# Substitutions in a minibinder against a Verrucomicrobiota protein

The target was a metallopeptidase domain-containing protein from a Verrucomicrobiota bacterium.

Target sequence: MKKSNLIALARTMMATSFPELRGMTLKLKVIDTEDYVMATWLEGKEIHLDLSREDAARMGRSVIIGVLAHELCHAEEDRRHGPFLEALFSWLYERFPSLETRMERRIDFAVIRKGYGNELLAFQRYHDLHYEPYDQTDGLTAKEIEEALRHSHSPGRAPLQDVSRARASRWRGPR

Starting binder sequence: SANYTPEESQARKIAAAKEILANSDPARAFEGIDPELGKKLFEKLKAIANGQVEKEMEKVVDLVKEYLDQ

The two are predicted to dock like this:
């Protein structure tokens, strides 16, 4: 997908599905990296998204929406938390990886609640195909996402067809 | 990672708590979360920075678990 199309997609998602990111400026880059599919962080009123060039070339639209939804859910949490909690969580995750697993699972449930469950599943399957996952120590597995979608019988529209993420926090490198 | 003695491990936790507190704006510590939770976490980090590591670290972990499970 072209960078301009990625930016337009991310902006549309932010405007329609991520109200806690209102007023923030998107800074999206496509970079050469082997460390992550996508990474995100906040700086003031800026949301930074760095996307692997290799993965951007391989990922279909649904897969890209899935990883974007996951990263944008992280961005909403980060904005809510502020720098104090971010510093505390970073420090705790290095010593207590199970807390990071709880955060990633919390994010994946939020992605599903926002209606991106199908894209979350598509991205999890993409990741499983191309990379070694840490089963059950990361966010939701593909099987867990499928199960969550089966139990999500709210009469919903198309948003439930949006999907799945990178392990962005883990993929930003060990801290 | 390195293997640390209990004393070295405690000293590293104290240093980390001090760094977090030094890099945090107290006025913003409660933004976007329950102010009571933010206040508890901030006070426990201060206690860790003052050497009350083992007991207070466990409480910090428990508070964060409770928050993340919401």

Every structure and binding outcome here was predicted by computer, and none was measured.

1. With leucine 45 changed to methionine, the binder was predicted to bind better. Leu45, in the binder's second helix, had rested against the target's Phe84 and Leu88. Methionine kept both contacts and also reached Trp91, so a longer, flexible nonpolar side chain probably suited this hydrophobic patch. The variant became the best design so far.

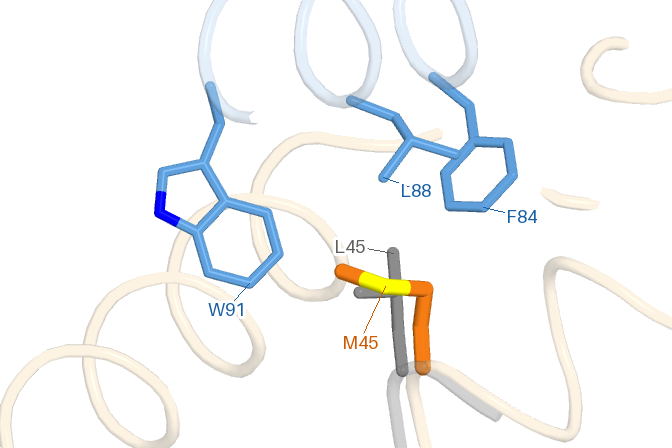
Leucine 45 to methionine, with the old side chain in gray, the new one in orange and the target's Phe84, Leu88 and Trp91 in blue. Here and below, any dashes link polar atoms that lie close in one sampled model; the text goes by what most predictions agree on, which may be fewer bonds.

2. Grafting isoleucine 20 to proline onto the best design so far sharply loosened its predicted grip. Ile20, in the first helix, had touched the target's Phe84, Ala87 and Trp91, whereas the variant could not be placed reliably on the target. Proline lacks the backbone hydrogen that a helix needs, so it may have distorted the helix as well as removing a useful side chain.

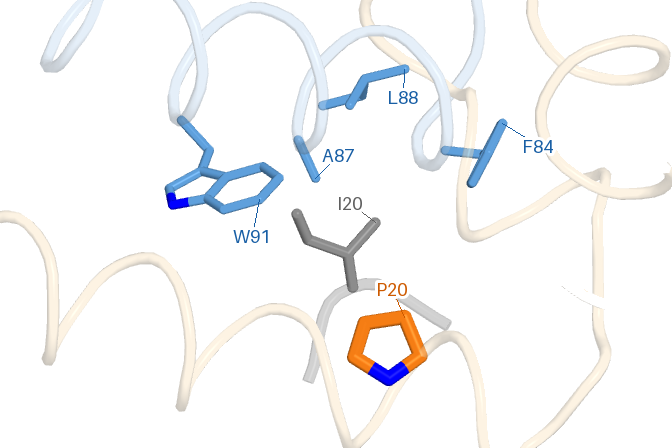
Isoleucine 20 to proline, overlaid on the earlier pose beside the target's Phe84, Ala87, Leu88 and Trp91.

3. Changing leucine 41 to glutamate, valine 61 to leucine and leucine 68 to tyrosine together seemed to hurt predicted binding badly. Leu41 in the second helix had met the target's Phe84 and Leu88. In the third, Val61 had met Phe96, and Leu68 had met Leu99, Arg102 and Met103. No dependable complex emerged. A charge facing nonpolar residues was a plausible culprit, though the enlarged side chains may also have mattered.

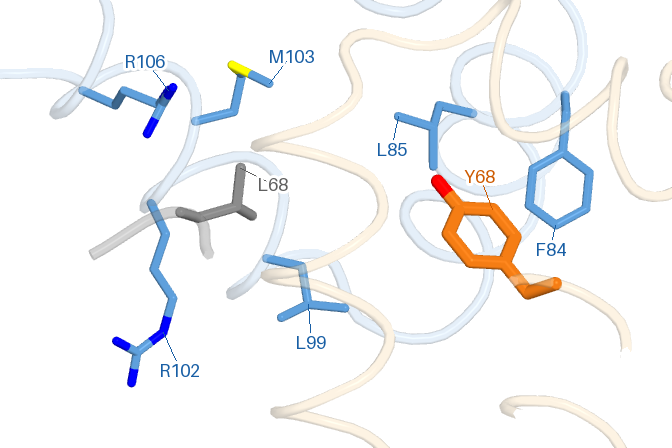
Leucine 68 to tyrosine, overlaid on the earlier pose, with target residues including Leu99, Arg102 and Met103.

4. As for lysine 13 to tryptophan, the binder ended up with weaker predicted binding. Lys13, in the first helix, had touched the target's Trp91 while sitting near the similarly charged Arg95. Tryptophan removed that charge and spread across Trp91, Leu92, Arg95 and Phe96, but the binder's Met45 lost Trp91. The bulky ring may have disturbed packing that already worked.

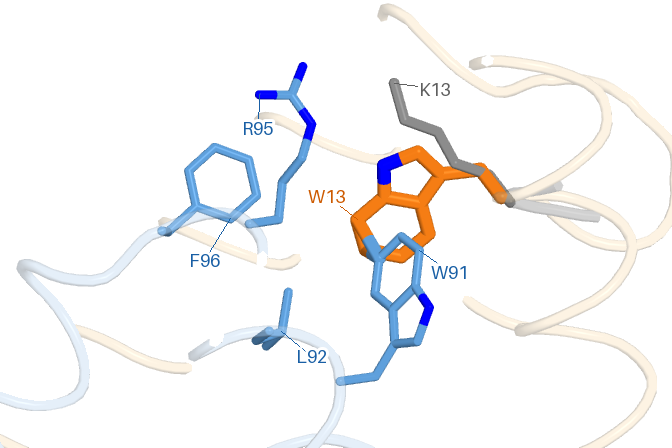
Lysine 13 to tryptophan beside the target's Trp91, Leu92, Arg95 and Phe96.

5. Introducing serine 24 to isoleucine, methionine 45 to isoleucine and tyrosine 67 to histidine greatly weakened the modelled hold on the target. Loop position 24 still touched the target's Phe84, but Ile45 kept only Leu88, giving up Phe84 and Trp91. In the third helix, His67 retained the contact with Phe89 and hydrogen bonds to His81 and, through backbone, Arg106, but lost tyrosine's other interactions with those last two residues. The shorter reach at 45 and 67 could both have contributed.

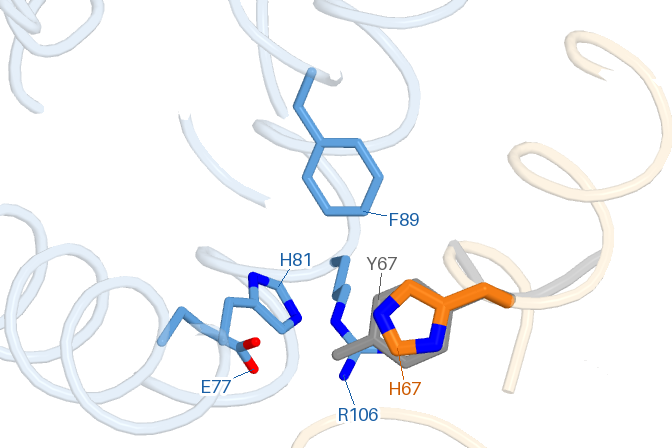
Tyrosine 67 to histidine with the target's Glu77, His81, Phe89 and Arg106.

6. The combination of methionine 57 to aspartate, valine 64 to leucine and tyrosine 67 to asparagine appeared to do severe harm in the prediction. Along the third helix, Met57 had covered the target's Trp91 and Phe96, Val64 had met Phe89 and Leu92, and Tyr67 had engaged His81, Phe89 and Arg106. The variant's placement was uncertain. Short polar side chains probably served these aromatic neighbors poorly, although no substitution could be blamed individually.

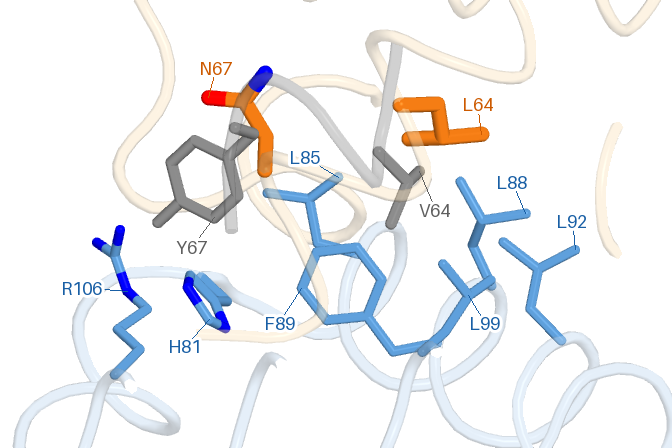
Tyrosine 67 to asparagine and valine 64 to leucine, overlaid on the earlier pose, with target residues including His81, Phe89, Leu92 and Arg106.

7. With lysine 13 changed to serine, isoleucine 14 to threonine and glutamate 56 to asparagine, the binder was predicted to bind better. Ser13 stayed against the target's Trp91 and formed a hydrogen bond to Arg95, replacing a likely charge repulsion. Position 14 in the first helix and position 56 in the third had no consistent target contact before or after. The binder's Tyr67 also gained a hydrogen bond to Glu77 while losing its packing against His81. Serine offered the most direct explanation, but it was never tested alone. All three substitutions were carried forward in the new best design so far.

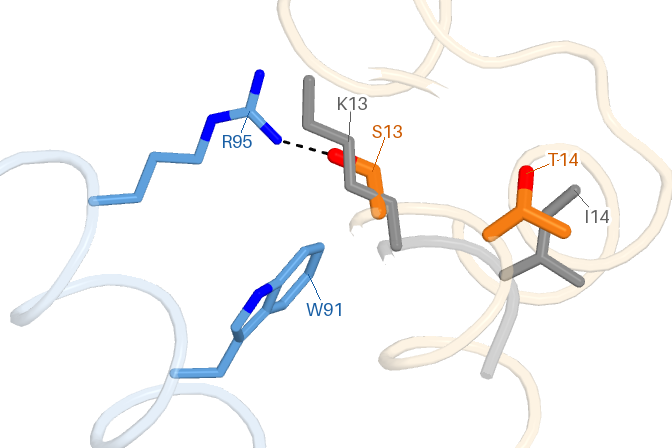
Lysine 13 to serine and isoleucine 14 to threonine, with the target's Trp91 and Arg95.

8. Adding glutamine 10 to alanine to the best design so far left its predicted grip essentially unchanged. Neither side chain at this first-helix position made lasting contact with the target, and alanine sits comfortably in helices, so there was probably little to gain or lose. Gln10 was retained.

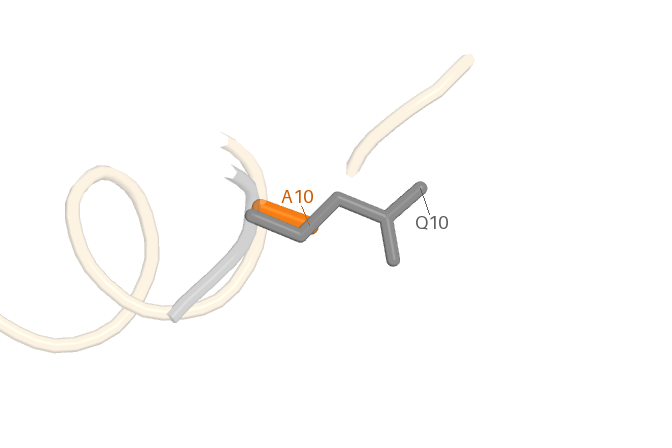
Leaving glutamine for alanine at position 10, with no target residue near enough to show.

9. The leucine 37 to arginine change seemed to hurt predicted binding severely. Leu37, in the second helix, had no regular contact with the target, yet the variant yielded no trustworthy bound arrangement. Interface contacts did not explain this. One possibility was that the leucine supported the binder's own fold in a way that a charged residue could not.

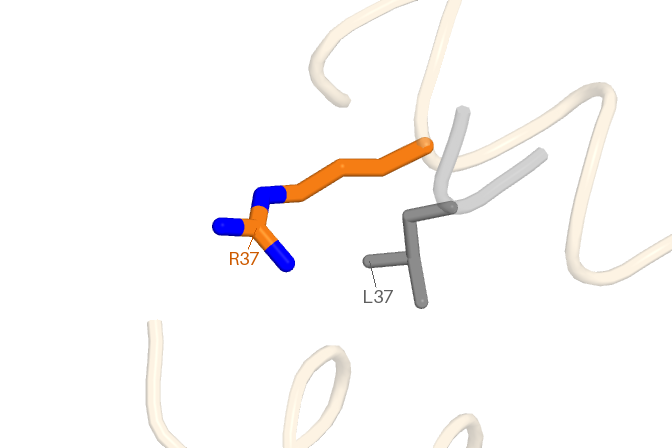
Leucine 37 to arginine, overlaid on the earlier pose, with no target residue near enough to show.

10. As for phenylalanine 30 to tryptophan, the binder was expected to bind about as well as before. Neither ring at this loop position engaged the target consistently, so the extra aromatic surface apparently went unused. The substitution was not kept.

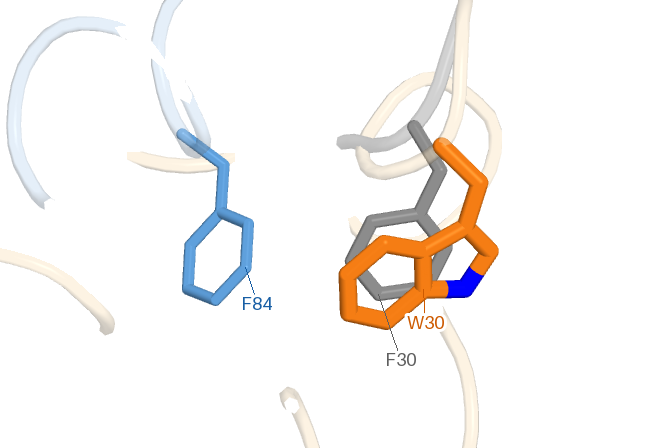
Phenylalanine 30 to tryptophan near the target's Phe84.

11. Putting serine 24 to leucine into the best design so far loosened its modelled grip. Leucine touched the target's Phe84 just as serine had, but the binder's Ala29, also in the loop, lost its contact with that ring. The larger side chain may have crowded a spot where small residues fitted well together.

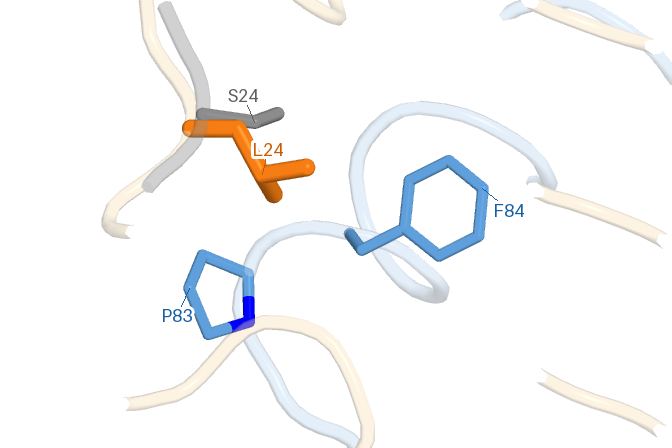
Serine 24 to leucine beside the target's Pro83 and Phe84.

12. The leucine 41 to tryptophan change appeared to damage predicted binding heavily. In the best design so far, Leu41 touched only the target's Leu88, while tryptophan reached Phe84 and Leu85 as well. The added contacts did not account for the decline, though such a large ring may have been hard to accommodate.

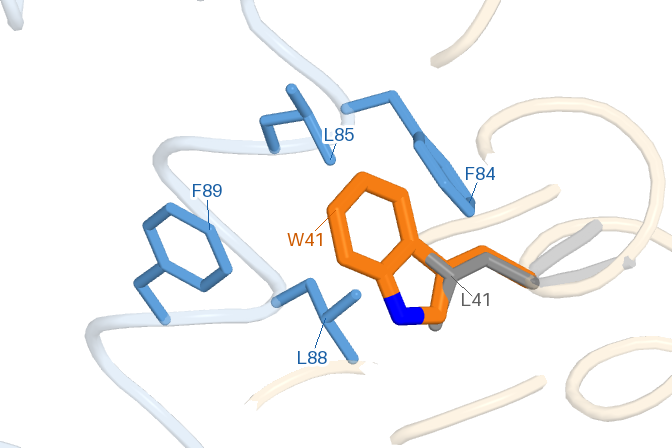
Leucine 41 to tryptophan, with the old binder overlaid on the new pose beside the target's Phe84, Leu85, Leu88 and Phe89.

13. With isoleucine 33 changed to phenylalanine, lysine 65 to glutamine and tyrosine 67 to lysine, the binder ended up far worse in predicted binding. Ile33 in the loop had touched the target's Leu85, and Lys65 in the third helix had lain against Leu99 and the positively charged Arg102. Tyr67 had formed hydrogen bonds to Glu77, His81 and Arg106 and rested on Phe89. No reliable complex was found. Losing that ring and placing a positive charge near Arg106 may have outweighed any relief at position 65, but the effects could not be separated.

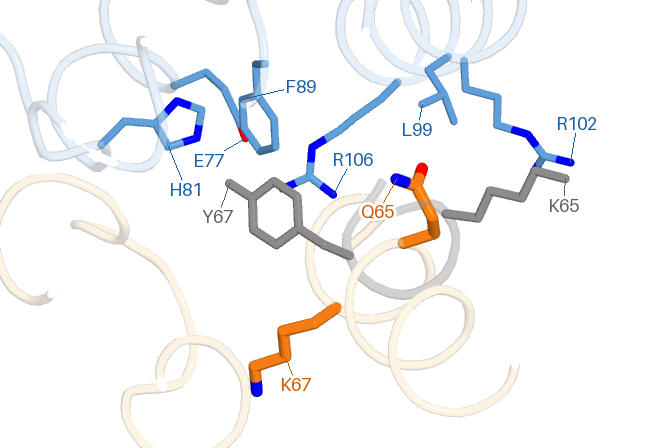
Lysine 65 to glutamine and tyrosine 67 to lysine, overlaid on the earlier pose, with target residues including Glu77, His81, Arg102 and Arg106.

14. Grafting glycine 32 to leucine onto the best design so far weakened its predicted hold. Gly32 had only grazed the target's Arg80, and leucine made no persistent contact, so the interface offered little explanation. Glycine allows backbone angles that other residues resist, and the loop may have relied on that freedom.

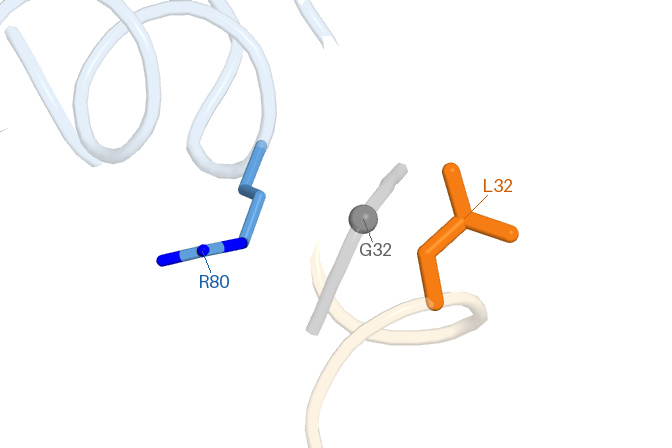
Glycine 32 to leucine near the target's Arg80.

15. The methionine 57 to isoleucine change seemed to do little to computed binding. Isoleucine preserved the contacts with the target's Trp91 and Phe96 and added one with Arg95. Either nonpolar side chain apparently covered these rings adequately, and Met57 stayed.

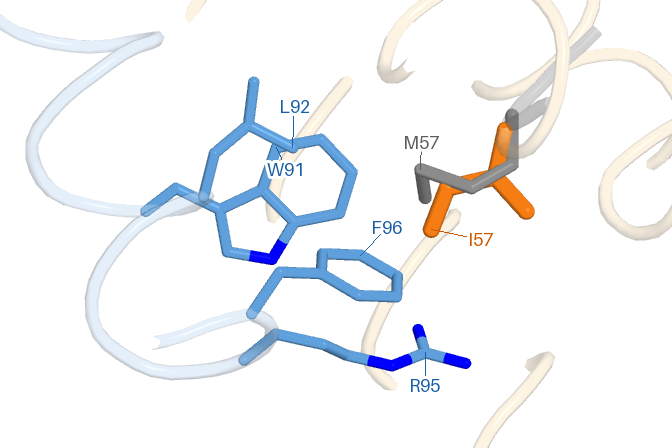
Methionine 57 to isoleucine with the target's Trp91, Leu92, Arg95 and Phe96.

16. As for valine 61 to leucine, valine 64 to leucine and leucine 68 to tryptophan, the binder was predicted to bind much worse. Leu61 kept the target's Phe96 and Leu99, while Leu64 held Phe89 but exchanged Leu92 and Leu99 for Leu88. Trp68 added Phe89, Tyr93 and Arg106 to leucine's contacts. Elsewhere, the binder's Ser24 lost Phe84, Leu41 lost Leu88 and Val60 lost Leu92. The combined bulk on the third helix may have shifted the binder out of a close fit.

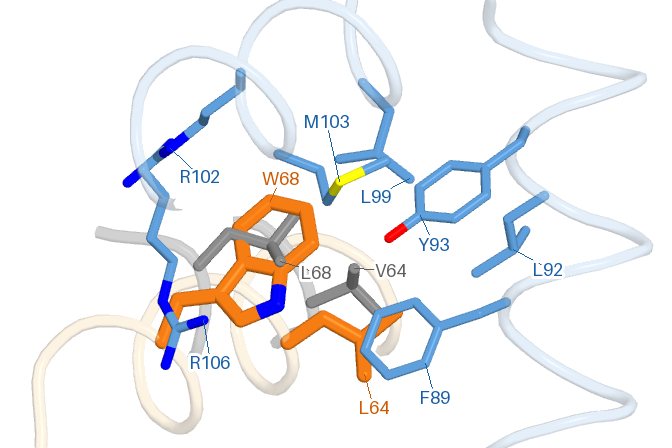
Leucine 68 to tryptophan and valine 64 to leucine, with target residues including Phe89, Leu92, Tyr93, Leu99 and Arg106.

17. Introducing valine 60 to glutamate, valine 64 to tyrosine and leucine 68 to phenylalanine drastically loosened the expected grip. These third-helix residues had together covered the target's Phe89, Leu92, Leu99, Arg102 and Met103, and the variant had no credible position on the target. A charge facing Leu92, aromatic rings replacing smaller side chains, or both could have been responsible.

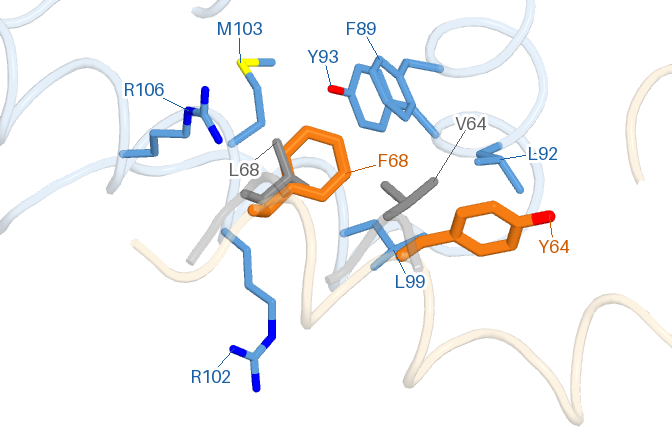
Leucine 68 to phenylalanine and valine 64 to tyrosine, overlaid on the earlier pose, with target residues including Phe89, Leu92, Leu99 and Met103.

18. The alanine 16 to valine change seemed to make no real difference to predicted binding. Both residues leaned on the target's Trp91 from the first helix, which suggested room for a slightly larger side chain but no reward for it. Ala16 was kept.

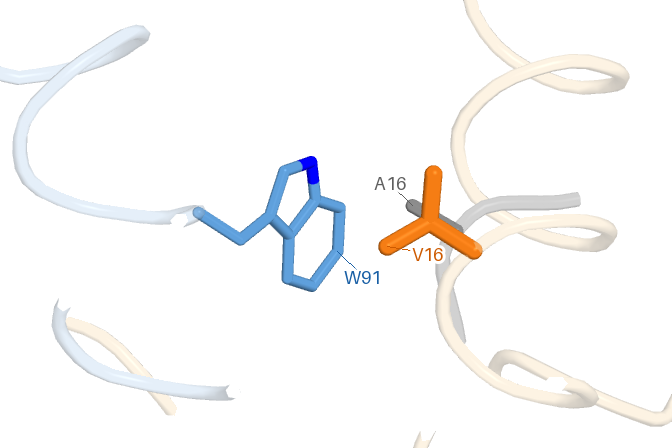
Alanine 16 to valine against the target's Trp91.

The best design overall was variant 7, carrying lysine 13 to serine, isoleucine 14 to threonine, leucine 45 to methionine and glutamate 56 to asparagine. It was predicted to bind far better than the starting design, and its interface was modelled with confidence.

Final binder sequence: SANYTPEESQARSTAAAKEILANSDPARAFEGIDPELGKKLFEKMKAIANGQVEKNMEKVVDLVKEYLDQ

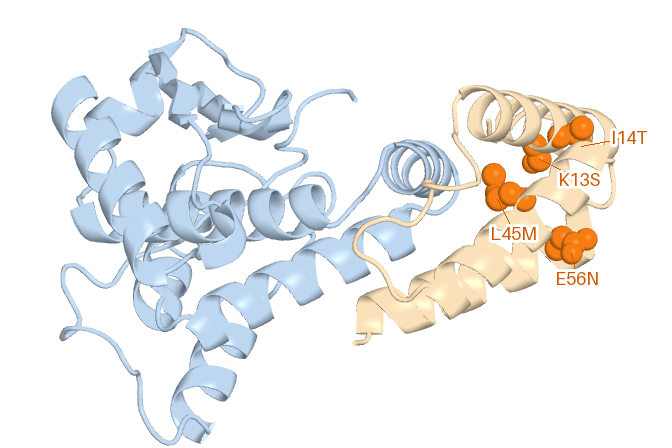
The whole final complex, with the target in pale blue, the binder in pale orange and the side chains that differ from the start as orange spheres.

For this target, the predictions favored a closely fitted, mostly nonpolar surface. The binder's Ile20, Leu41, Phe42 and Met45 covered the target's patch of Phe84, Ala87, Leu88 and Trp91, with methionine preferred over leucine at 45. Small residues at 16, 24 and 29, along with Ile33 against Leu85, completed that side. On the third helix, methionine or isoleucine at 57, valines at 60, 61 and 64, and leucine at 68 suited the target's stretch from Phe89 to Met103.

Around the edges, the favored design offered polar partners: Ser9 and Ser13 for the target's Arg95, Asp69 for a salt bridge with Arg102, and Tyr67 for Glu77, His81 and Arg106. Every variant that replaced Tyr67 fared much worse, although each also carried other substitutions.

The predictions argued against tryptophan at 13 or 41, leucine at 24 or 32, proline at 20 and arginine at 37. They also disfavored combinations that put acidic residues on the nonpolar face or enlarged several third-helix side chains at once. Touching more of the target was not enough, and the favored binder kept the compact side chains that already fitted.